# Editing a nanobody against a Nif11 domain-containing protein

The target is a Nif11 domain-containing protein from Cyanobacteriota.

Target sequence: MTQQNATRLFQAVKKDQALQQKLKATADPEAFIKIAKERGYDFTTDELENEINKLSEEDLAAIVNPGWGTRRHILPR

Starting nanobody, numbered straight along the chain rather than by an antibody scheme: QVQLQESGGGLVQAGGSLRLSCAASGSVSPKSDRTWYRQAPGKQREWVATMDYLGGTEYASSVEGRFTLSRDNAKNTVYLQMNSLKPEDTAVYYCNLESYVLSYWGQGTQVTVSS

Predicted complex (target, then binder):
Amino acid sequence: MTQQNATRLFQAVKKDQALQQKLKATADPEAFIKIAKERGYDFTTDELENEINKLSEEDLAAIVNPGWGTRRHILPR
Amino acid sequence: QVQLQESGGGLVQAGGSLRLSCAASGSVSPKSDRTWYRQAPGKQREWVATMDYLGGTEYASSVEGRFTLSRDNAKNTVYLQMNSLKPEDTAVYYCNLESYVLSYWGQGTQVTVSS
């Protein structure tokens, strides 16, 4: 049995605060994917989107920069 | 993968109303926001209003109180009710659908408000 690499990344982040902070600091999904790949988690943008769709709002807020994707151009500063 | 179709534009007298629709079809992410932008001739595109996937709404100050977003989740459609229209609201109105990762745009619908 195999588990998708995006799922494994988000599980690993729960145990690794340094990785979590690094991923949260990314400015766009390409940077996020690059950091994940450096840590051995290779996945596409479509796979990342699918995993994000499964996350709780708490996990999503902790791991993904609110300034990219759906919120980058619509949040007031 | 996702197609957006705006509709509901047209010619209307100042003070009138229009309702724009932005229908999405295809593999629409449940964590996607719908945003209206507008662009008048010779001007840069301007943010108008956004409905986030949790149902929260935000409006540009120039339209707040006059424009109202609503949605029909069964149809994957967001509506922009535009009341008390002014000539300065004349523009092509574009719908954007944006997930955390992907972004899609419609072709736009013309709104013209005569004085």

Every structure and binding outcome below is a computational prediction; nothing here was measured in the lab.

## 1. L54D

The first variant changes L54, in the binder's second CDR loop, to aspartate. The reference, meaning the best design so far, is the starting nanobody, and there L54 only grazes the target's E57. An edit is carried forward only if it is predicted to beat the reference.

Here's my read on L54D: probably a loss in predicted affinity. The model gives no reliable placement for D54, so its contacts can't be read. One plausible reason is charge, since the substitution brings a negative side chain close to the target's negative E57.

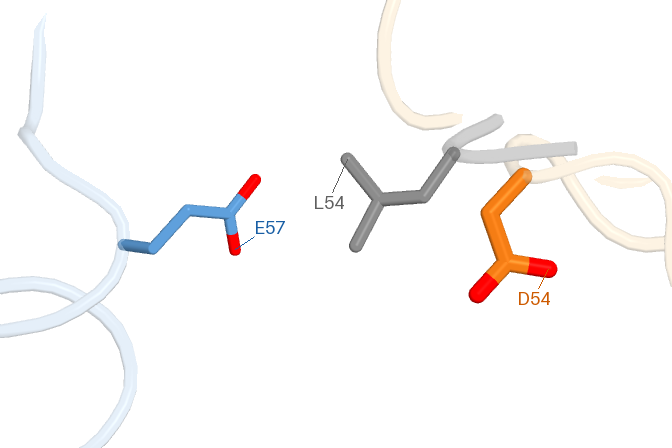
L54D in the binder, with the old side chain in gray, the new one in orange and the target's E57 in blue. Only one of the repeated predictions is pictured each time, with dashes for its possible hydrogen bonds; a bond that most other predictions lack is treated as absent in the text.

## 2. S32L

S32 sits in the first CDR loop and has no lasting contact with the target in the reference. This variant replaces its small, polar side chain with a larger, greasy leucine.

Think of S32L as a severe downgrade to predicted binding. The position of L32 is too uncertain to interpret, and S32 had no contact to lose, so the contacts don't explain the size of the drop. A greasy side chain may simply be a poor swap for a small polar one here.

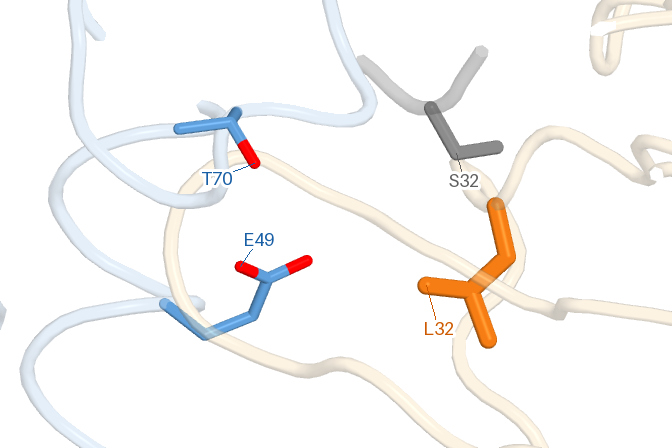
S32L in the binder, shown with target residues E49 and T70.

## 3. S29N

S29, also in the first CDR loop, hydrogen-bonds to the target's N53. Asparagine is polar too, and can also hydrogen-bond, but it is bulkier.

Swap in S29N and the binder ends up weaker, by the model's estimate. No trustworthy pose comes back for N29, so it is unclear whether the bond to N53 survives. The likely lesson is about size: serine may suit this spot because it is small as well as polar.

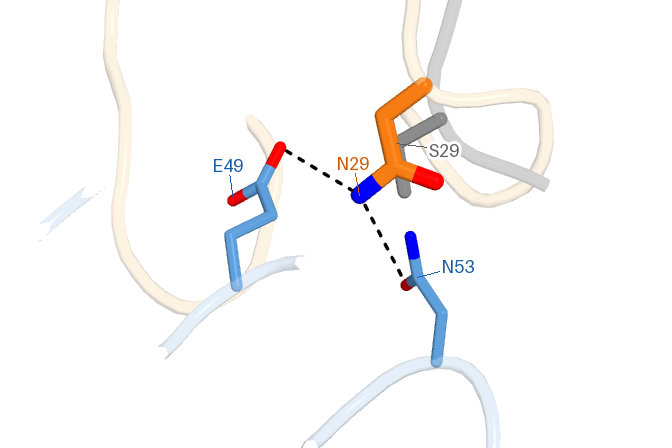
S29N in the binder, shown with target residues E49 and N53.

## 4. V101L

V101 lies in the third CDR loop, where it rests against the target's P29, T45, L48 and E49. Leucine keeps the greasy character and adds just one carbon.

Should the binder carry V101L, its predicted affinity for the target will fall steeply. The modelled position of L101 can't be trusted, so there are no new contacts to compare. Because the chemistry hardly changes, the extra bulk is the natural suspect.

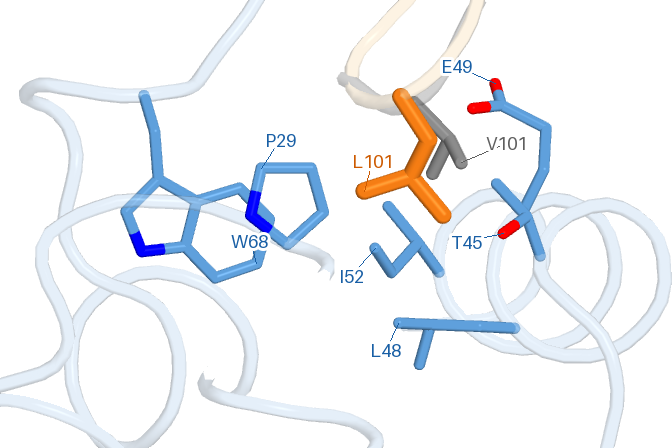
V101L in the binder, shown with target residues P29, T45, L48, E49, I52 and W68.

## 5. Y53T

Y53, in the second CDR loop, both hydrogen-bonds to the target's E57 and lies against it. Threonine keeps a hydroxyl group but loses the aromatic ring and much of the reach.

Here's my read on Y53T: probably a large loss in predicted affinity. Where T53 ends up is uncertain. A shorter side chain with no ring probably can't cover E57 as tyrosine does, even with a hydroxyl of its own.

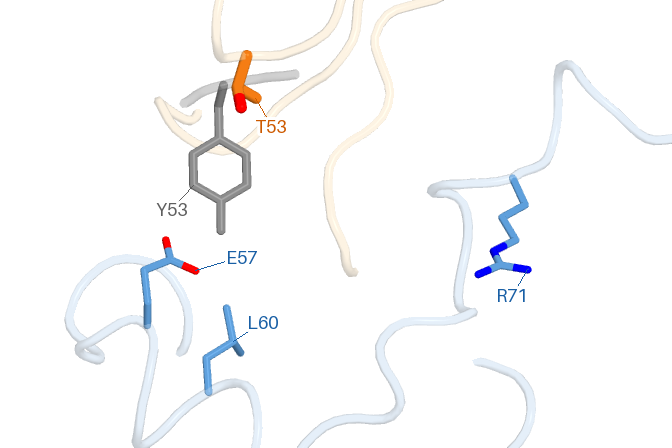
Y53T in the binder, shown with target residues E57, L60 and R71.

## 6. V101W

This variant returns to V101, the third-loop residue nestled against the target's P29, T45, L48 and E49, and puts in tryptophan, the largest side chain of all.

Think of V101W as a drastic downgrade to predicted binding. The model can't place W101 with confidence. Tryptophan is far bigger than valine, so crowding is a reasonable inference, and it agrees with the result for leucine at the same position.

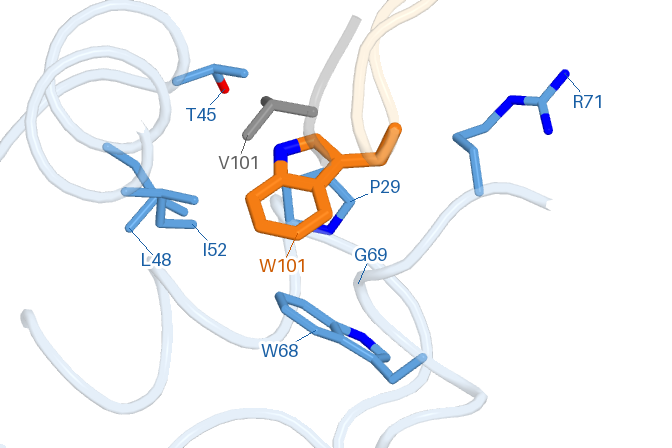
V101W in the binder, shown with target residues P29, T45, L48, I52, W68, G69 and R71.

## 7. Y53E

Position 53 comes up again, this time with glutamate replacing the tyrosine that bonds to and covers the target's E57.

Swap in Y53E and the binder ends up weaker, according to the prediction. E53 has no dependable pose. Charge offers a simple reason: glutamate would set one negative group near another, where tyrosine brings a neutral ring and hydroxyl.

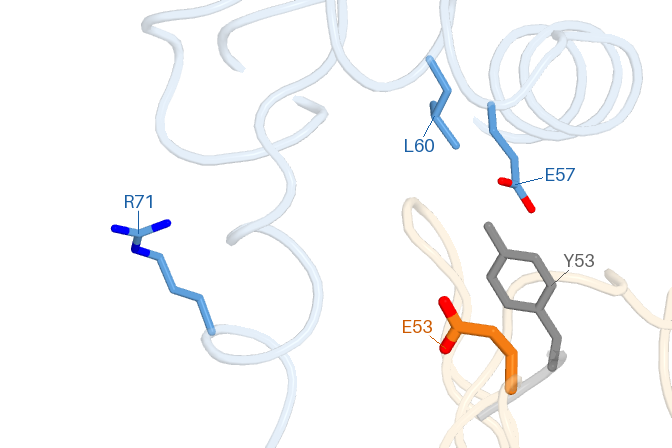
Y53E in the binder, shown with target residues E57, L60 and R71.

## 8. E98R

E98, in the third CDR loop, lies against the target's G69. Arginine reverses its charge and makes it longer.

Should the binder carry E98R, its predicted affinity for the target will hold roughly steady, so the reference stays as it is. R98 rests on the target's T70 instead of G69, and the binder's S29 picks up a hydrogen bond to the target's E49. One modest contact has replaced another, which may be why the charge reversal costs so little in this design.

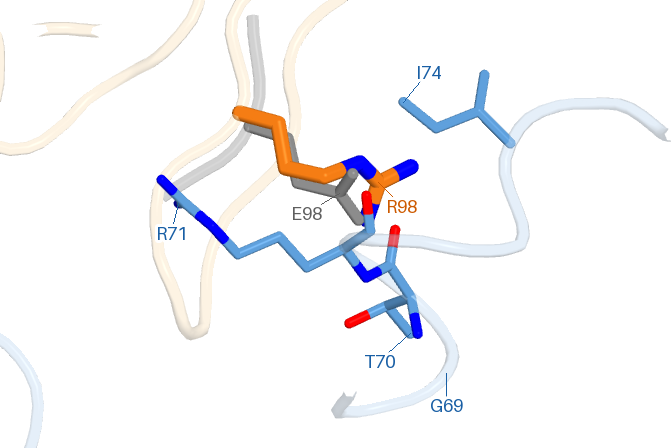
E98R in the binder, shown with target residues G69, T70, R71 and I74.

## 9. Y53D

Here Y53, still the partner of the target's E57, becomes aspartate, a shorter acid than glutamate.

Here's my read on Y53D: probably a loss in predicted affinity. The model is unsure where D53 goes. As with glutamate, a negative charge facing E57 is the likely problem, and the aromatic surface is gone as well.

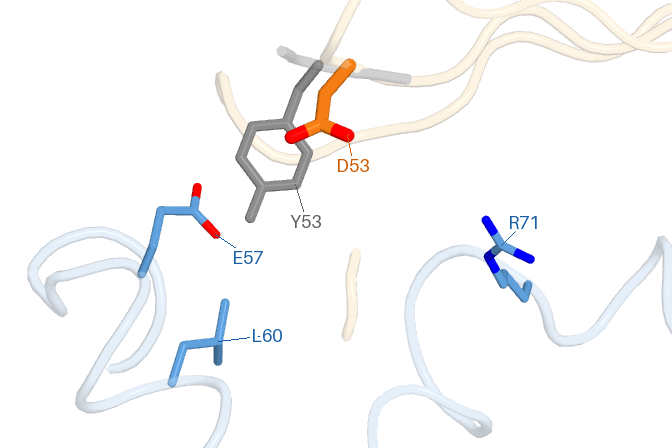
Y53D in the binder, shown with target residues E57, L60 and R71.

## 10. D33W

D33, in the first CDR loop, makes only slight contact with the target's T70. This variant trades the small acid for a large aromatic side chain.

Think of D33W as an upgrade to predicted binding. W33 lies against the target's R71, and the binder's overall pose shifts. The broad ring probably offers the arginine more surface than aspartate could, though the shift makes it hard to credit that contact alone. D33W joins the reference, and the next variants are built on it.

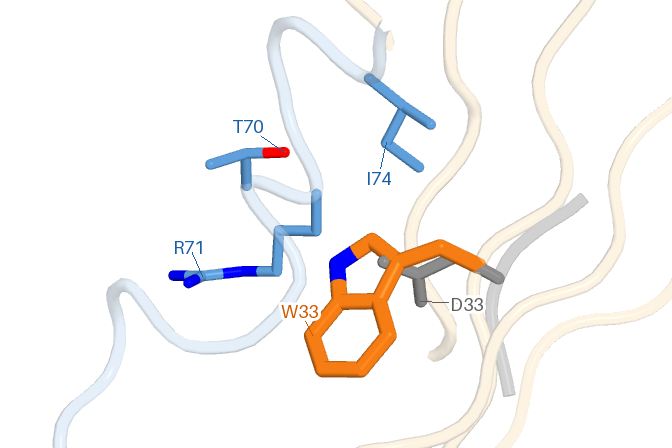
D33W in the binder, shown with target residues T70, R71 and I74.

## 11. D52R

D52, in the second CDR loop, has no stable contact with the target. Arginine is longer and carries the opposite charge.

Swap in D52R and the binder ends up binding about as well as the reference, the model suggests. R52 just brushes the target's L75, and the binder's Y37 now rests on the target's H73. Such light contact probably adds little, and the reference keeps D52.

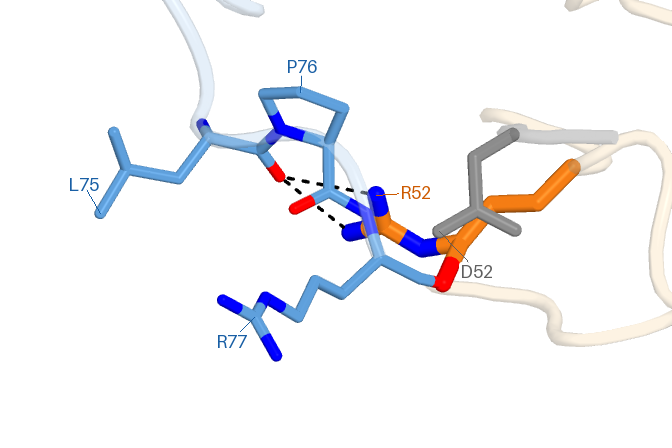
D52R in the binder, shown with target residues L75, P76 and R77.

## 12. Y53R

Arginine now replaces Y53, which in the reference hydrogen-bonds to and covers the target's E57. Its positive charge should, on paper, suit that acid.

Should the binder carry Y53R, its predicted affinity for the target will fall. R53 does form a salt bridge with E57, but the pose shifts. The binder's K31 loses its own salt bridge to E57 and its packing on N53, gaining a bond to N53's backbone, while W33 leaves R71. E98 gains packing and a salt bridge with the target's R72. Perhaps R53 competes with K31 for the same acid.

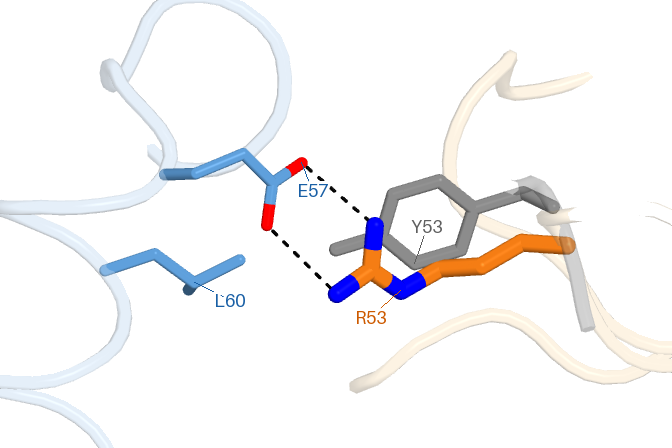
Y53R in the binder, shown with target residues E57 and L60.

## 13. K31M

K31, in the first CDR loop, is busy: it lies along the target's I52, N53 and L60, hydrogen-bonds to the backbone of L55, and forms a salt bridge with E57. Methionine is also long and flexible, but uncharged.

Here's my read on K31M: probably a heavy loss in predicted affinity. M31 gets no reliable pose, but its chemistry is telling. Methionine cannot form the salt bridge, which suggests that the charge matters here as well as the length.

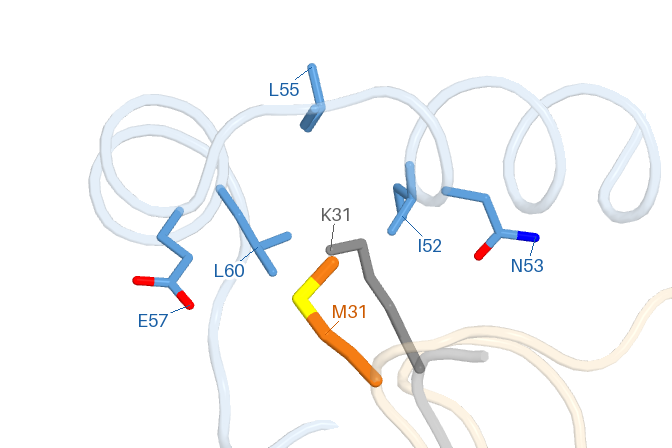
K31M in the binder, shown with target residues I52, N53, L55, E57 and L60.

## 14. L102H

L102, in the third CDR loop, lies against the target's E49. Histidine replaces this greasy side chain with a polar ring.

Think of L102H as a major upgrade to predicted binding. H102 hydrogen-bonds to the target's D46. With acids at both 46 and 49, a polar side chain probably suits this patch better than leucine, which can't hydrogen-bond through its side chain. L102H joins D33W in the reference.

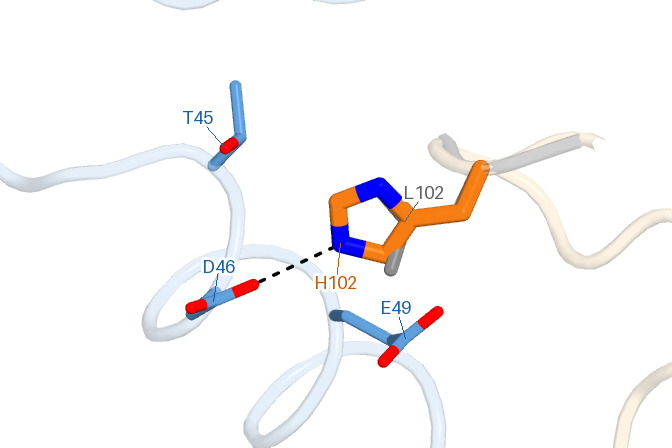
L102H in the binder, shown with target residues T45, D46 and E49.

## 15. Y53W

Tryptophan takes the place of Y53, keeping an aromatic ring beside the target's E57 but making it larger.

Swap in Y53W and the binder ends up weaker, in the model's view. Yet W53 keeps both the hydrogen bond to E57 and the packing against it, and adds contact with the target's L60. The listed contacts therefore don't explain the loss; tryptophan's extra bulk may carry a cost they don't show.

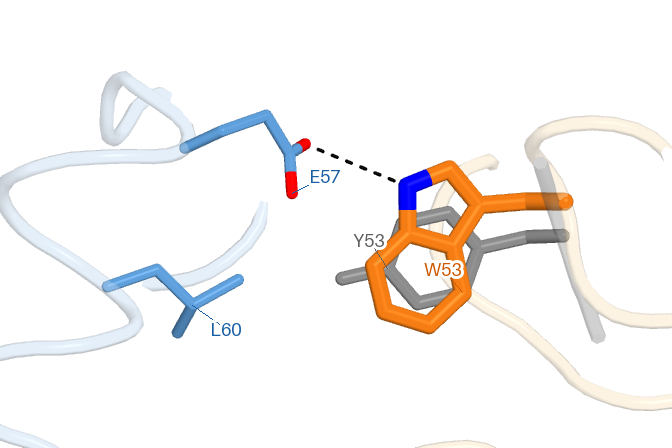
Y53W in the binder, shown with target residues E57 and L60.

## 16. V101W

This substitution has been seen before, but the reference now carries W33 and H102. In it, V101 touches the target's P29, L48 and E49.

Should the binder carry V101W, its predicted affinity for the target will drop sharply. W101 again lacks a dependable pose. The two changes elsewhere don't make tryptophan acceptable, which fits the idea that this spot has little room for bulk.

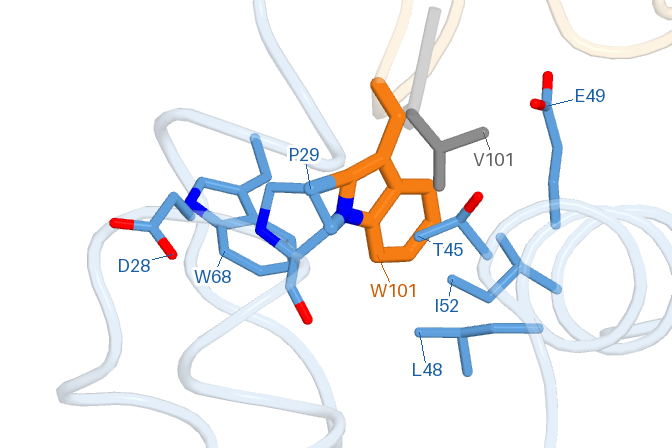
V101W in the updated reference, shown with target residues D28, P29, T45, L48, E49, I52 and W68.

## 17. Y100L

Y100, in the third CDR loop, reaches a greasy part of the target, touching I52, L60, V64 and W68. Leucine is greasy as well, but has no ring.

Here's my read on Y100L: probably a very large loss in predicted affinity. L100 still touches I52, L60 and W68, and swaps V64 for P66. Since most of the contacts remain, greasiness alone seems not to be enough, and the missing aromatic ring is the likeliest reason.

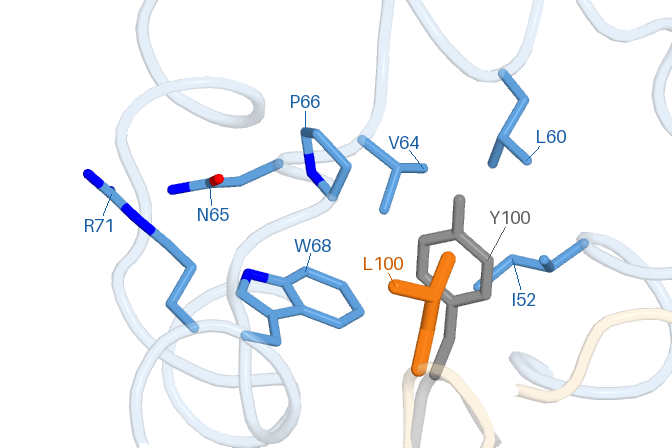
Y100L in the binder, shown with target residues I52, L60, V64, N65, P66, W68 and R71.

## 18. Y100K

Lysine now replaces Y100 against the same greasy surface, bringing a long, flexible chain with a positive charge.

Think of Y100K as a steep downgrade to predicted binding. K100 stays on I52, V64 and W68 but loses L60, and the binder's W47 lets go of the target's I74. A charged side chain is probably a poor match for greasy surroundings, and the aromatic ring is missing here too.

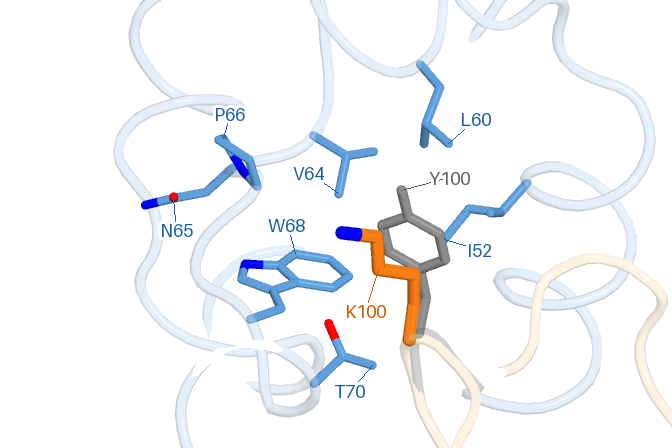
Y100K in the binder, shown with target residues I52, L60, V64, N65, P66, W68 and T70.

## The best design

The best design overall is the starting nanobody with D33W + L102H. It is predicted to bind far better than the start, though the model is only moderately confident in its interface.

Final sequence: QVQLQESGGGLVQAGGSLRLSCAASGSVSPKSWRTWYRQAPGKQREWVATMDYLGGTEYASSVEGRFTLSRDNAKNTVYLQMNSLKPEDTAVYYCNLESYVHSYWGQGTQVTVSS

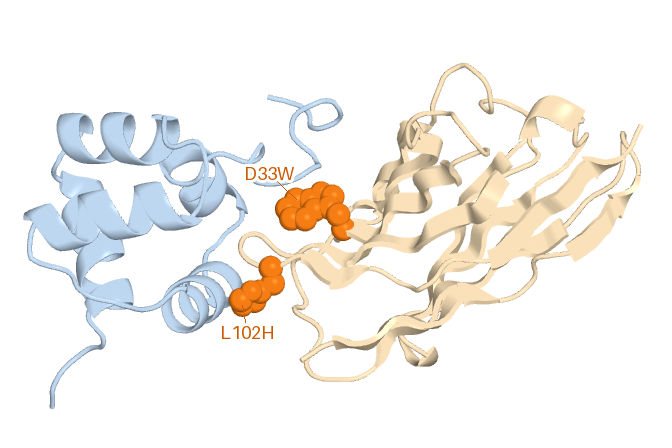
The whole final complex, with the target in pale blue, the binder in pale orange and the side chains changed from the start as orange spheres.

## What this target wants from a binder

The predictions favor a third CDR loop that matches each part of the surface. Position 100 wants an aromatic tyrosine against the target's I52, L60, V64 and W68; neither leucine nor lysine is an adequate stand-in. Position 101 wants a compact, greasy valine, and larger side chains are best avoided. Position 102 favors histidine over leucine, beside the acids D46 and E49.

In the first loop, position 31 wants lysine, whose charge can pair with the target's E57 while its chain lies along the neighboring residues. Position 29 favors a small, polar serine near N53. Position 33 favors a broad aromatic next to R71, although the accompanying shift in pose leaves the exact cause open. Leucine at position 32 is best avoided, for reasons the contacts don't reveal.

In the second loop, tyrosine at position 53 outperforms every replacement tried. Acids there, or at position 54, probably clash with E57's charge, but arginine fares worse than tyrosine too, so opposite charge alone is no cure. Positions 52 and 98 look more forgiving, with one caution: E98R was tried only before D33W and L102H. In the final model E98 forms a salt bridge with R71, so it may matter more there.